The target is a head-tail adaptor protein, or possibly one domain of it, and the binder is an antibody Fv.

Target sequence: MIISRLNNRITFFSLAPSVNDDGVPIENVRTDEYSCWAEIAKSTNKEFKEVTKETTDFYIRYRQNKLVDQIWKIDFDGRIYEIVQVEEDFLNHDLTKIKGVLVK

Starting Fv: VH: EVQLVESGGGVVQPGRSLRLSCAASGFTFSDYMMHWVRQAPGKGPEWVAVIASNGKNSHSADSVKGRFTISRDNSFNTLYLQMNSLGPEDTAVYYCAREDYSETLYDSGIPLGFWGQGTLVTVSS VL: QSVLTQPPSVSGAPGQRVTISCTGSSSVNLEDNYVHWYQQLPGRAPKLLIFDDNKRPSGVPDRFSGSKSGTSASLAITGLQTEDEAYYYCQSVDDNIDVAVFGGGTKVTVL

Computed backbone of the complex, before any changes:
């Protein structure tokens, strides 16, 4: 069963710029957009390539009316990924595949 | 035949702990996400927690976060709920439930196809 | 916080049709999410009655039916029988965190 492989909880979030009262940039404001279950598959298990950057495939349930925005980021257990590709299954409505690069 | 049997309920004083168990049989337990759902007297069900089929990740309702811990032992086909710091608001019948999956992966709504008989937890002040 | 709204009770005579409404909220949009229905007989656990808006599990009589239009879902019972006297709950999921959310329930009374 494909659903039994969705063993990990992830959160999609966005960042917006922010400034203090003096107009000085401060930390971006995080907004959590969507949390769900995912199958996580590493596509960069070559152990000697760029150990600080990790390319990871996330598989989530397809949702016709809740599409993943490529400008969002993924938080998985405190690891932060930038989304580099979103493959929605508009034809079969199966799993949405999201490729992320570990940045933190 | 799918069966879910809860145990471990009882009467406890506020601030105490209880551990609930749910024995599963009649299906491959490790293939399914499992839930705890509670129902206070005279009220509708309230979802409490869910645990992934492999037991490594879980999520709990805000009302119990930090106090309740869901776990499972797939080798013994058993689901658990550790309940700490119990208060009167936790008085309810506690059910374990199996999440069944839609025929498609499209827009699943978490159908809870099988429920146990429930076990009563009473927190008397 | 009324997340899924159901009427507290409905009633009908044997043989009649009754309907139970379930209305979503801003955090649980029924257009986007499947609705499931549960029957709870007195002293018993809830039992899945309708899933995925309008599908019946094996063993559920065809006099039970589900429908959904916009942000509202409905359970209909035709040919009402005395054994249908029970509580009925709708259930869906939170739009943002993908967790189960239940209605407060509707008592069906058979006159």
């Amino acid at each position: 069963m494909i659903i039994s492989r969705l063993n990990n909880r992830i959160t999609f979030f966005s960042l917006a710029p922010s400034v203090n009262d003096d107009g000085v940039p401060i930390e971006n404001v995080r907004t959590d957009e969507y949390s769900c279950w995912a199958e996580i598959a590493k596509s960069t298990n070559k152990e000697f390539k760029e150990v600080t950057k990790e390319t990871t495939d996330f598989y989530i349930r397809y949702r016709q009316n809740k599409l993943v925005d490529q400008i969002w980021k993924i938080d998985f257990d405190g690891r932060i990924y930038e989304i580099v590709q979103v493959e929605e299954d508009f034809l079969n409505h199966d799993l949405t595949k999201i490729k992320g690069v570990l940045v933190k | 035949e799918v069966q879910l049997v809860e145990s471990g309920g009882g009467v406890v004083q506020p601030g105490r702990s209880l551990r609930l168990s749910c024995a599963a049989s009649g299906f491959t337990f490790s293939d399914y996400m499992m839930h705890w759902v509670r129902q206070a007297p005279g009220k509708g069900p309230e979802w409490v927690a869910v645990i992934a089929s492999n037991g490594k990740n879980s999520h709990s309702a805000d009302s119990v976060k930090g106090r309740f811990t869901i776990s499972r032992d797939n080798s013994f086909n058993t689901l658990y709920l550790q309940m700490n710091s119990l208060g009167p608001e936790d008085t309810a019948v506690y059910y374990c439930a199996r999440e069944d999956y839609s025929e498609t992966l499209y827009d699943s709504g978490i159908p809870l196809g099988f429920w146990g008989q429930g076990t009563l937890v009473t927190v008397s002040s | 916080q009324s997340v899924l709204t159901q009427p507290p009770s409905v009633s009908g005579a044997p043989g009649q049709r009754v309907t139970i409404s379930c209305t979503g909220s801003s955090s649980v949009n029924l257009e986007d999410n499947y609705v499931h229905w549960y029957q709870q007989l007195p002293g018993r656990a809830p039992k899945l009655l309708i899933f995925d808006d309008n599908k019946r599990p094996s063993g559920v009589p065809d006099r039970f039916s589900g429908s959904k239009s916009g942000t509202s879902a409905s359970l209909a019972i035709t040919g009402l029988q005395t054994e249908d006297e029970a509580y009925y709950y709708c259930q869906s999921v939170d739009d943002n965190i993908d967790v189960a959310v239940f209605g407060g329930g509707t008592k069906v009374t058979v006159l």

The site spans the target's N-terminal residues, a strand carrying W37, and the polar stretch from R61 to K66, with H93 nearby. At the start, VH M33, V50 and A52 pack against target W37, VH E99 forms a salt bridge with target R61, and the VL loops meet target R63, N65 and K66.

Binder residues are marked VH or VL and numbered sequentially along each chain. All structures and binding outcomes here are computed, and none has been measured.

## Design 1: VH D107S

The VH D107S variant is predicted to bring neither gain nor loss. In CDR-H3, the aspartate packs on target R63 and makes a backbone hydrogen bond with Y62, whereas serine bonds through its backbone to target R61. The negative charge seems dispensable here, and the starting Fv remains the current lead.

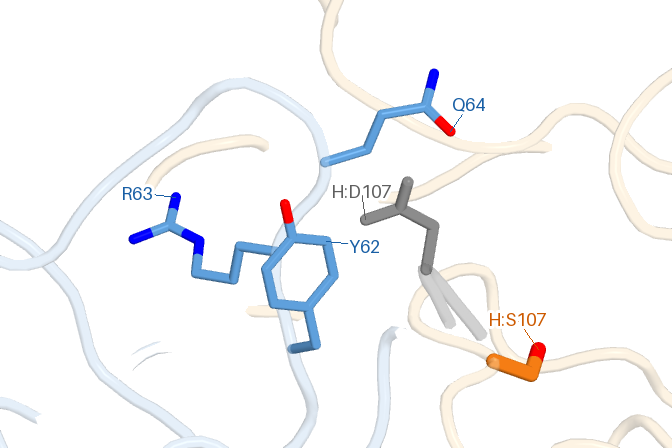
VH D107S near target Y62, R63 and Q64, with the old side chain gray, the new one orange and target residues blue. Only one of the repeated predictions is pictured each time, with dashes for its possible hydrogen bonds; the text follows the consensus of the predictions, so the two can differ.

## Design 2: VH A52G, VH Y106R, VL D95Y

Together, these replacements are predicted to destabilize the complex. Glycine at VH 52 gives up most of alanine's packing on target N7 and W37. VH R106 adds contacts with target H93 and D94, while VL Y95 keeps a bond to target R63 but loses one to K66. The pose shifts, and CDR-H2 loses hydrogen bonds to target S4 and N7. No single replacement can be blamed, and none is kept.

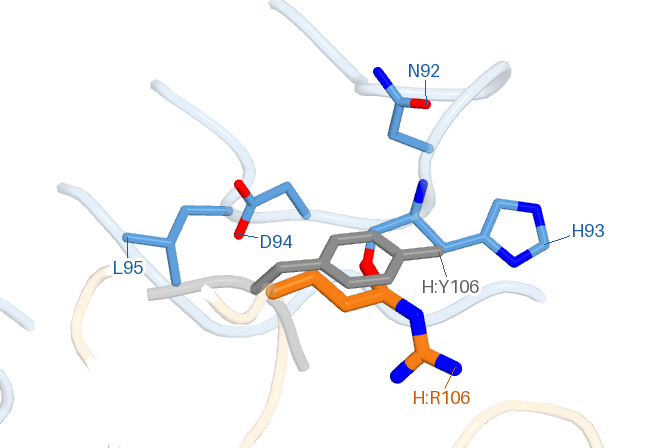
VH Y106R near target N92, H93 and D94, with the old binder laid onto the new pose.

## Design 3: VH V50L

Introducing VH V50L is expected to lower binding sharply. Valine in CDR-H2 packs against target W37, and with leucine no reliable pose emerges. Both are hydrophobic, so the likely problem is shape: the longer side chain may not fit against the tryptophan. Valine stays.

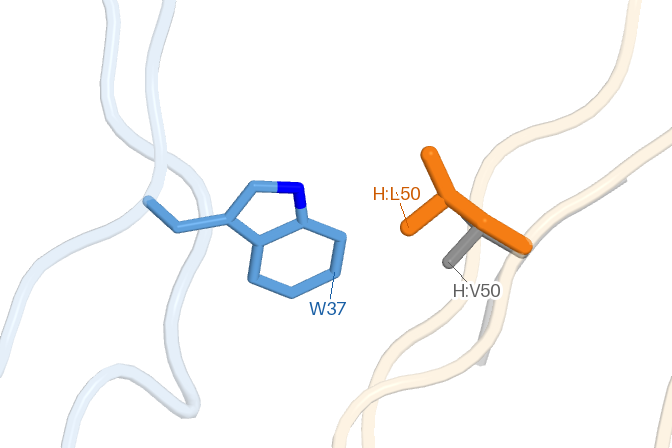
VH V50L beside target W37.

## Design 4: VH Y106F

VH Y106F is a probable wash for predicted binding. Both rings pack on target H93, suggesting that the tyrosine hydroxyl contributes little. The current lead is unchanged.

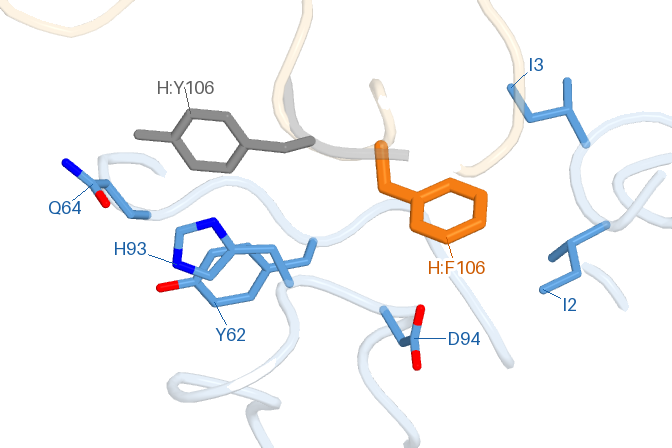
VH Y106F near target Y62, H93 and D94.

## Design 5: VH A52L

The modelled interaction of the VH A52L variant is far weaker than the current lead's. Alanine sits against target N7 and W37, but leucine leaves the complex without a convincing pose. This space probably admits only a compact side chain, and the replacement is dropped.

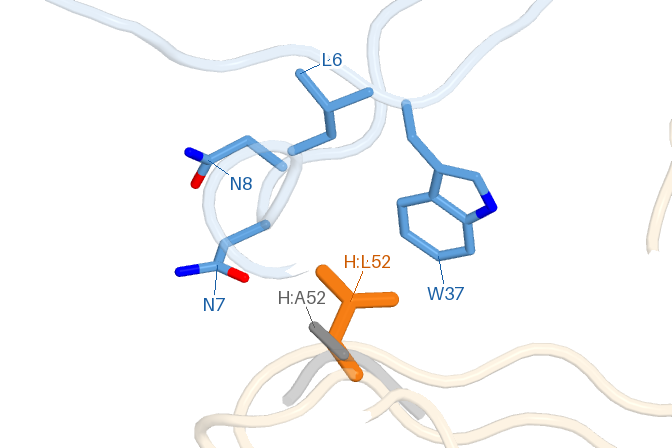
VH A52L among target L6, N7, N8 and W37.

## Design 6: VH S53K

The VH S53K variant is predicted to bind worse and is set aside. Lysine in CDR-H2 preserves the hydrogen bond to target S4 and the backbone bond to target N7, but loses serine's side-chain bond to N7. A small polar group seems to suit this spot better, and a new salt bridge between VL D98 and target R63 does not compensate.

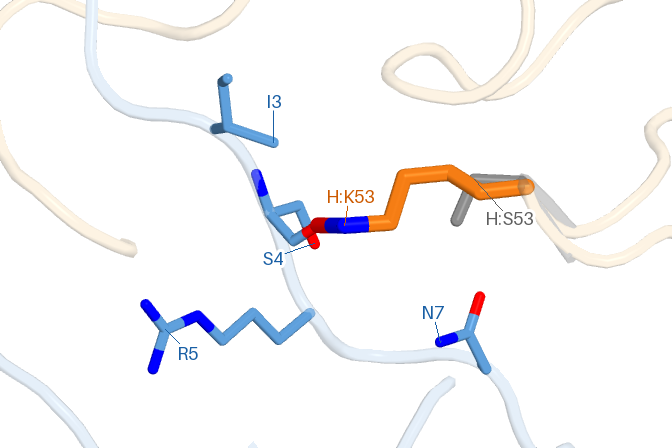
VH S53K near target S4, R5 and N7.

## Design 7: VL D32N

VL D32N is computed to stabilize the complex, and this design becomes the current lead. The CDR-L1 aspartate packs on target N65, whereas asparagine only grazes Q64 and N65. The contacts do not explain the gain, though a neutral amide may cost less to desolvate than a carboxylate.

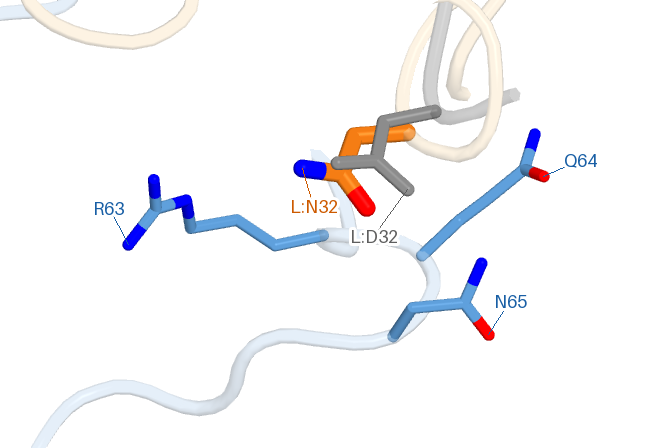
VL D32N near target R63, Q64 and N65.

## Design 8: VL V99I

Introducing VL V99I should leave predicted binding intact. This CDR-L3 valine only brushes target R9, and isoleucine makes no lasting contact. A hydrogen bond from VL N96 to target K66 appears without a clear benefit, so valine stays.

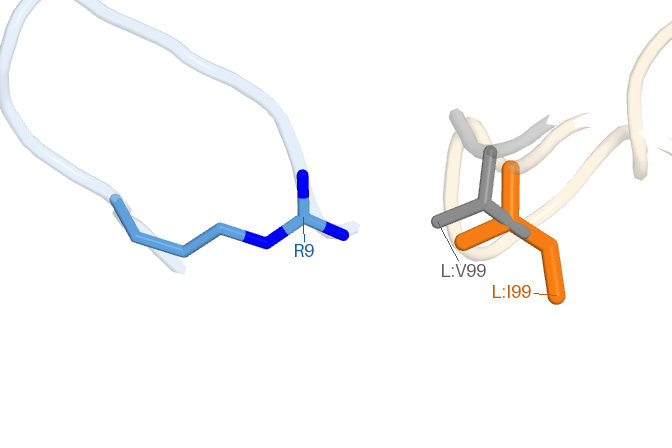
VL V99I near target R9.

## Design 9: VL N96L

For VL N96L, the prediction is a probable wash. In the current lead, this CDR-L3 residue holds target S35 through a hydrogen bond between backbones, which leucine makes equally well. That likely explains the tolerance for such different chemistry. Asparagine is retained.

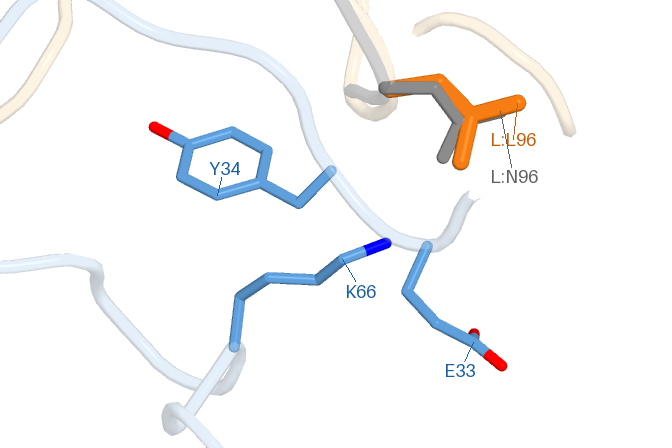
VL N96L near target E33, Y34 and K66.

## Design 10: VH A52P, VH P111L

With both replacements, the modelled interaction gains strength, and this design takes over as the current lead. Proline at VH 52 packs on target N7 and W37 as alanine does, and its compact ring may steady CDR-H2. VH 111, in CDR-H3, has no persistent target contact before or after. Elsewhere, VH M33 gains packing on target L6, VH H59 packs on target W37, and VH D107 bonds to target H93. The credit cannot be divided between the two replacements.

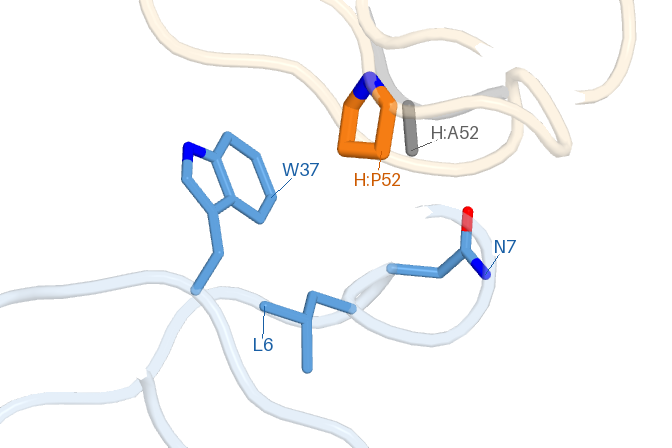
VH A52P against target L6, N7 and W37.

## Design 11: VH S53Y, VH N54S, VL D95K

This variant is predicted to bind far worse and is dropped. In the current lead, VH S53 and N54 hydrogen-bond to the target's S4–N7 segment, and VL D95 contacts target R63 and K66. The variant has no dependable pose. Tyrosine may crowd the first patch and lysine may be repelled by the second, but the causes cannot be separated.

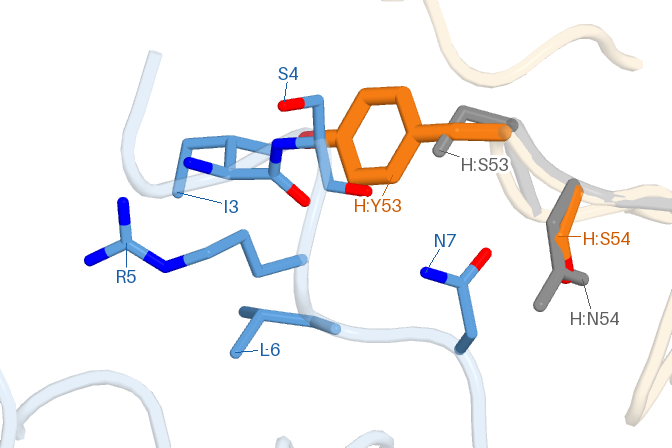
VH S53Y and N54S near target S4, L6 and N7, with the variant laid onto the earlier design's pose.

## Design 12: VH Y106R, VH G109Y, VL D94E

These replacements are predicted to stabilize the complex, and all are carried forward in the current lead. At VH 106, a tyrosine now making only glancing contacts gives way to an arginine that forms a salt bridge with target D94 and hydrogen bonds with target R61 and N92.

At VH 109, glycine offers just a backbone bond to target R61. Tyrosine packs on target R61 and R63 and bonds to the backbone of Y62 and R63, a plausible fit because aromatic rings lie well against arginine. VL E94 gains a backbone bond to target R63 as VL D95 loses one. This comparison supports only the combination, especially since VH Y106R also occurs in design 2, with the opposite outcome.

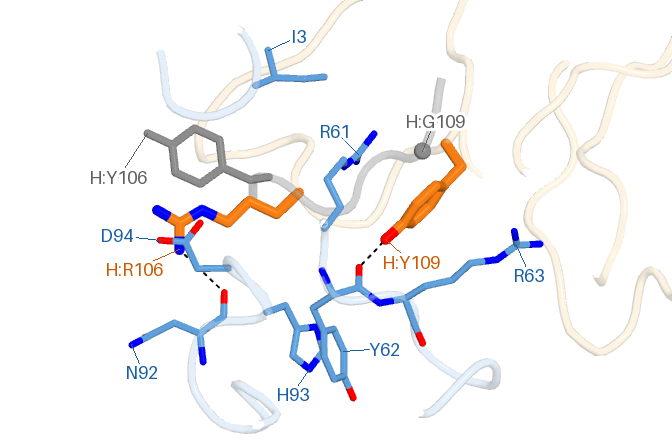
VH Y106R and G109Y near target R61, Y62, R63, N92 and D94.

## Design 13: VH Y109A

Introducing VH Y109A is expected to lower binding greatly. Alanine scarcely reaches target R61, and the ring's packing and the hydroxyl's hydrogen bonds both disappear. VH Y101 also loses its packing on target R61. Because this replacement is made alone, it shows that the current lead depends on the tyrosine, which stays.

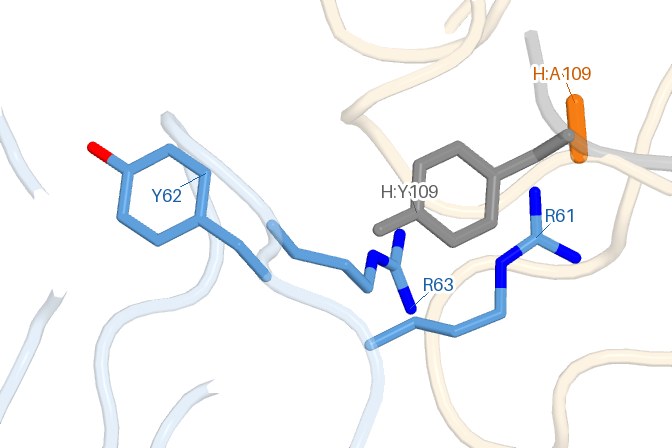
VH Y109A beside target R61, Y62 and R63.

## Design 14: VH S58T, VL N33L

The prediction for this pair is a large impairment, so neither is kept. Serine and threonine at VH 58 both just skim target W37. In CDR-L1, VL N33 hydrogen-bonds to target R63, which leucine's side chain cannot do, and VH Y109 loses its bonds to the target backbone too. A disrupted network around R63 is the likelier cause, although VL N33L is not tested alone.

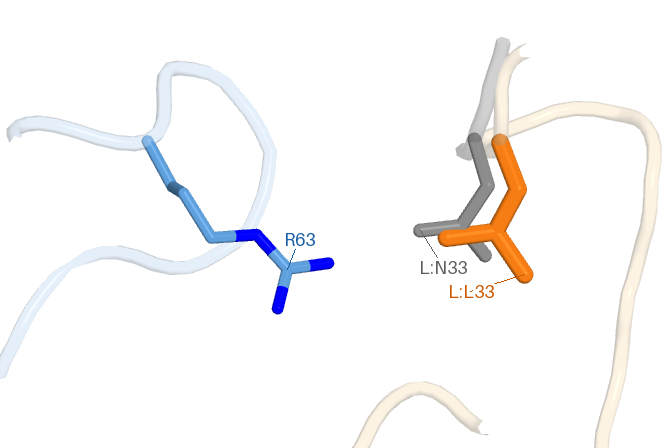
VL N33L beside target R63.

## Design 15: VH D31G, VH Y109K, VL N32F

The modelled interaction of this variant falls far below that of the current lead, which stands. VH 31, in CDR-H1, touches the target's N-terminal region only lightly either way. Phenylalanine at VL 32 extends the packing from target N65 to Q64. Lysine at VH 109 forfeits the tyrosine's contacts and brings positive charge near target R61 and R63. Design 13 suggests that losing the tyrosine could be enough to explain the result.

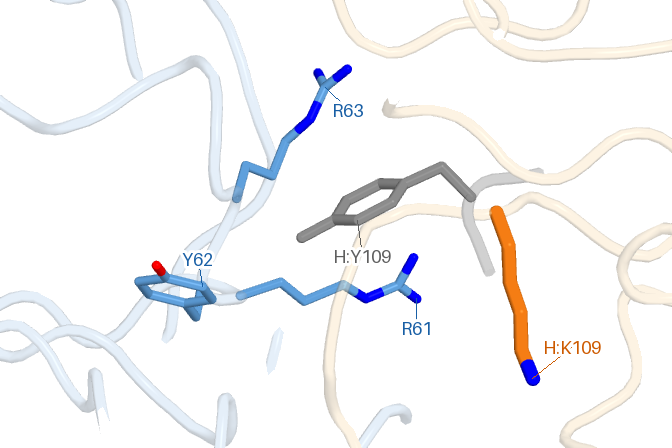
VH Y109K near target R61, Y62 and R63.

## Design 16: VH N54S, VH N57P, VH Y109S

This variant is predicted to bind much worse and is discarded. VH S54 keeps asparagine's contacts with target N7 and adds a hydrogen bond. VH P57 still packs on target W37 but loses the bonds to N7 and N8. VH S109 makes no sustained contact at all. The missing tyrosine is again a sufficient suspect, so the CDR-H2 replacements cannot be judged individually.

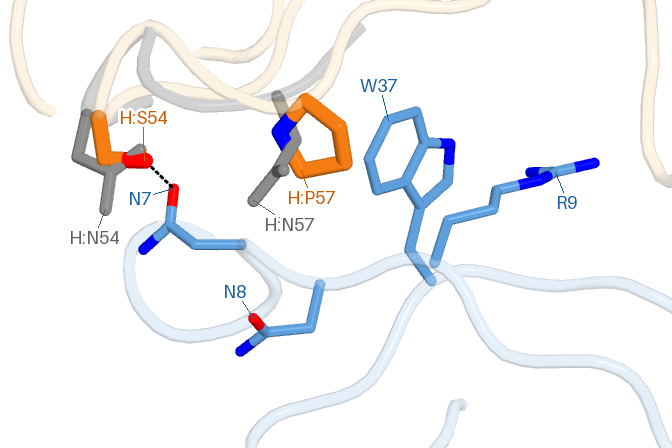
VH N57P and N54S near target N7, N8 and W37.

## What the predictions favor

The best overall is design 12, which has a confidently modelled interface and is predicted to bind far better than the start. It carries VH A52P, Y106R, G109Y and P111L, with VL D32N and D94E.

Final Fv: VH: EVQLVESGGGVVQPGRSLRLSCAASGFTFSDYMMHWVRQAPGKGPEWVAVIPSNGKNSHSADSVKGRFTISRDNSFNTLYLQMNSLGPEDTAVYYCAREDYSETLRDSYILLGFWGQGTLVTVSS VL: QSVLTQPPSVSGAPGQRVTISCTGSSSVNLENNYVHWYQQLPGRAPKLLIFDDNKRPSGVPDRFSGSKSGTSASLAITGLQTEDEAYYYCQSVEDNIDVAVFGGGTKVTVL

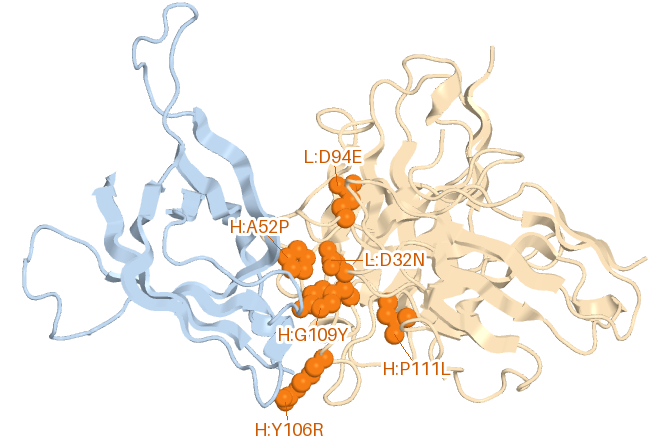
The final complex, with the target pale blue, the binder pale orange and side chains that differ from the start as orange spheres.

Around target W37 and N7, the predictions favor a close fit: valine at VH 50, a compact alanine or proline at VH 52, and serine at VH 53, with VH N54 and N57 supplying further hydrogen bonds. Avoid leucine at VH 50 or 52, and lysine at VH 53.

Around target R61 and R63, they favor tyrosine at VH 109, which offers both a ring and a hydroxyl. Every design that replaces it fares much worse. VH E99 supplies a salt bridge and VL N33 a hydrogen bond, so keep these acidic and polar partners and be wary of adding positive charge beside the target's arginines.

At the edges, they favor neutral asparagine over aspartate at VL 32. Arginine at VH 106 complements target D94, though its benefit is seen only in combination. VH 107, VL 96 and VL 99 tolerate the replacements tried, with no predicted gain.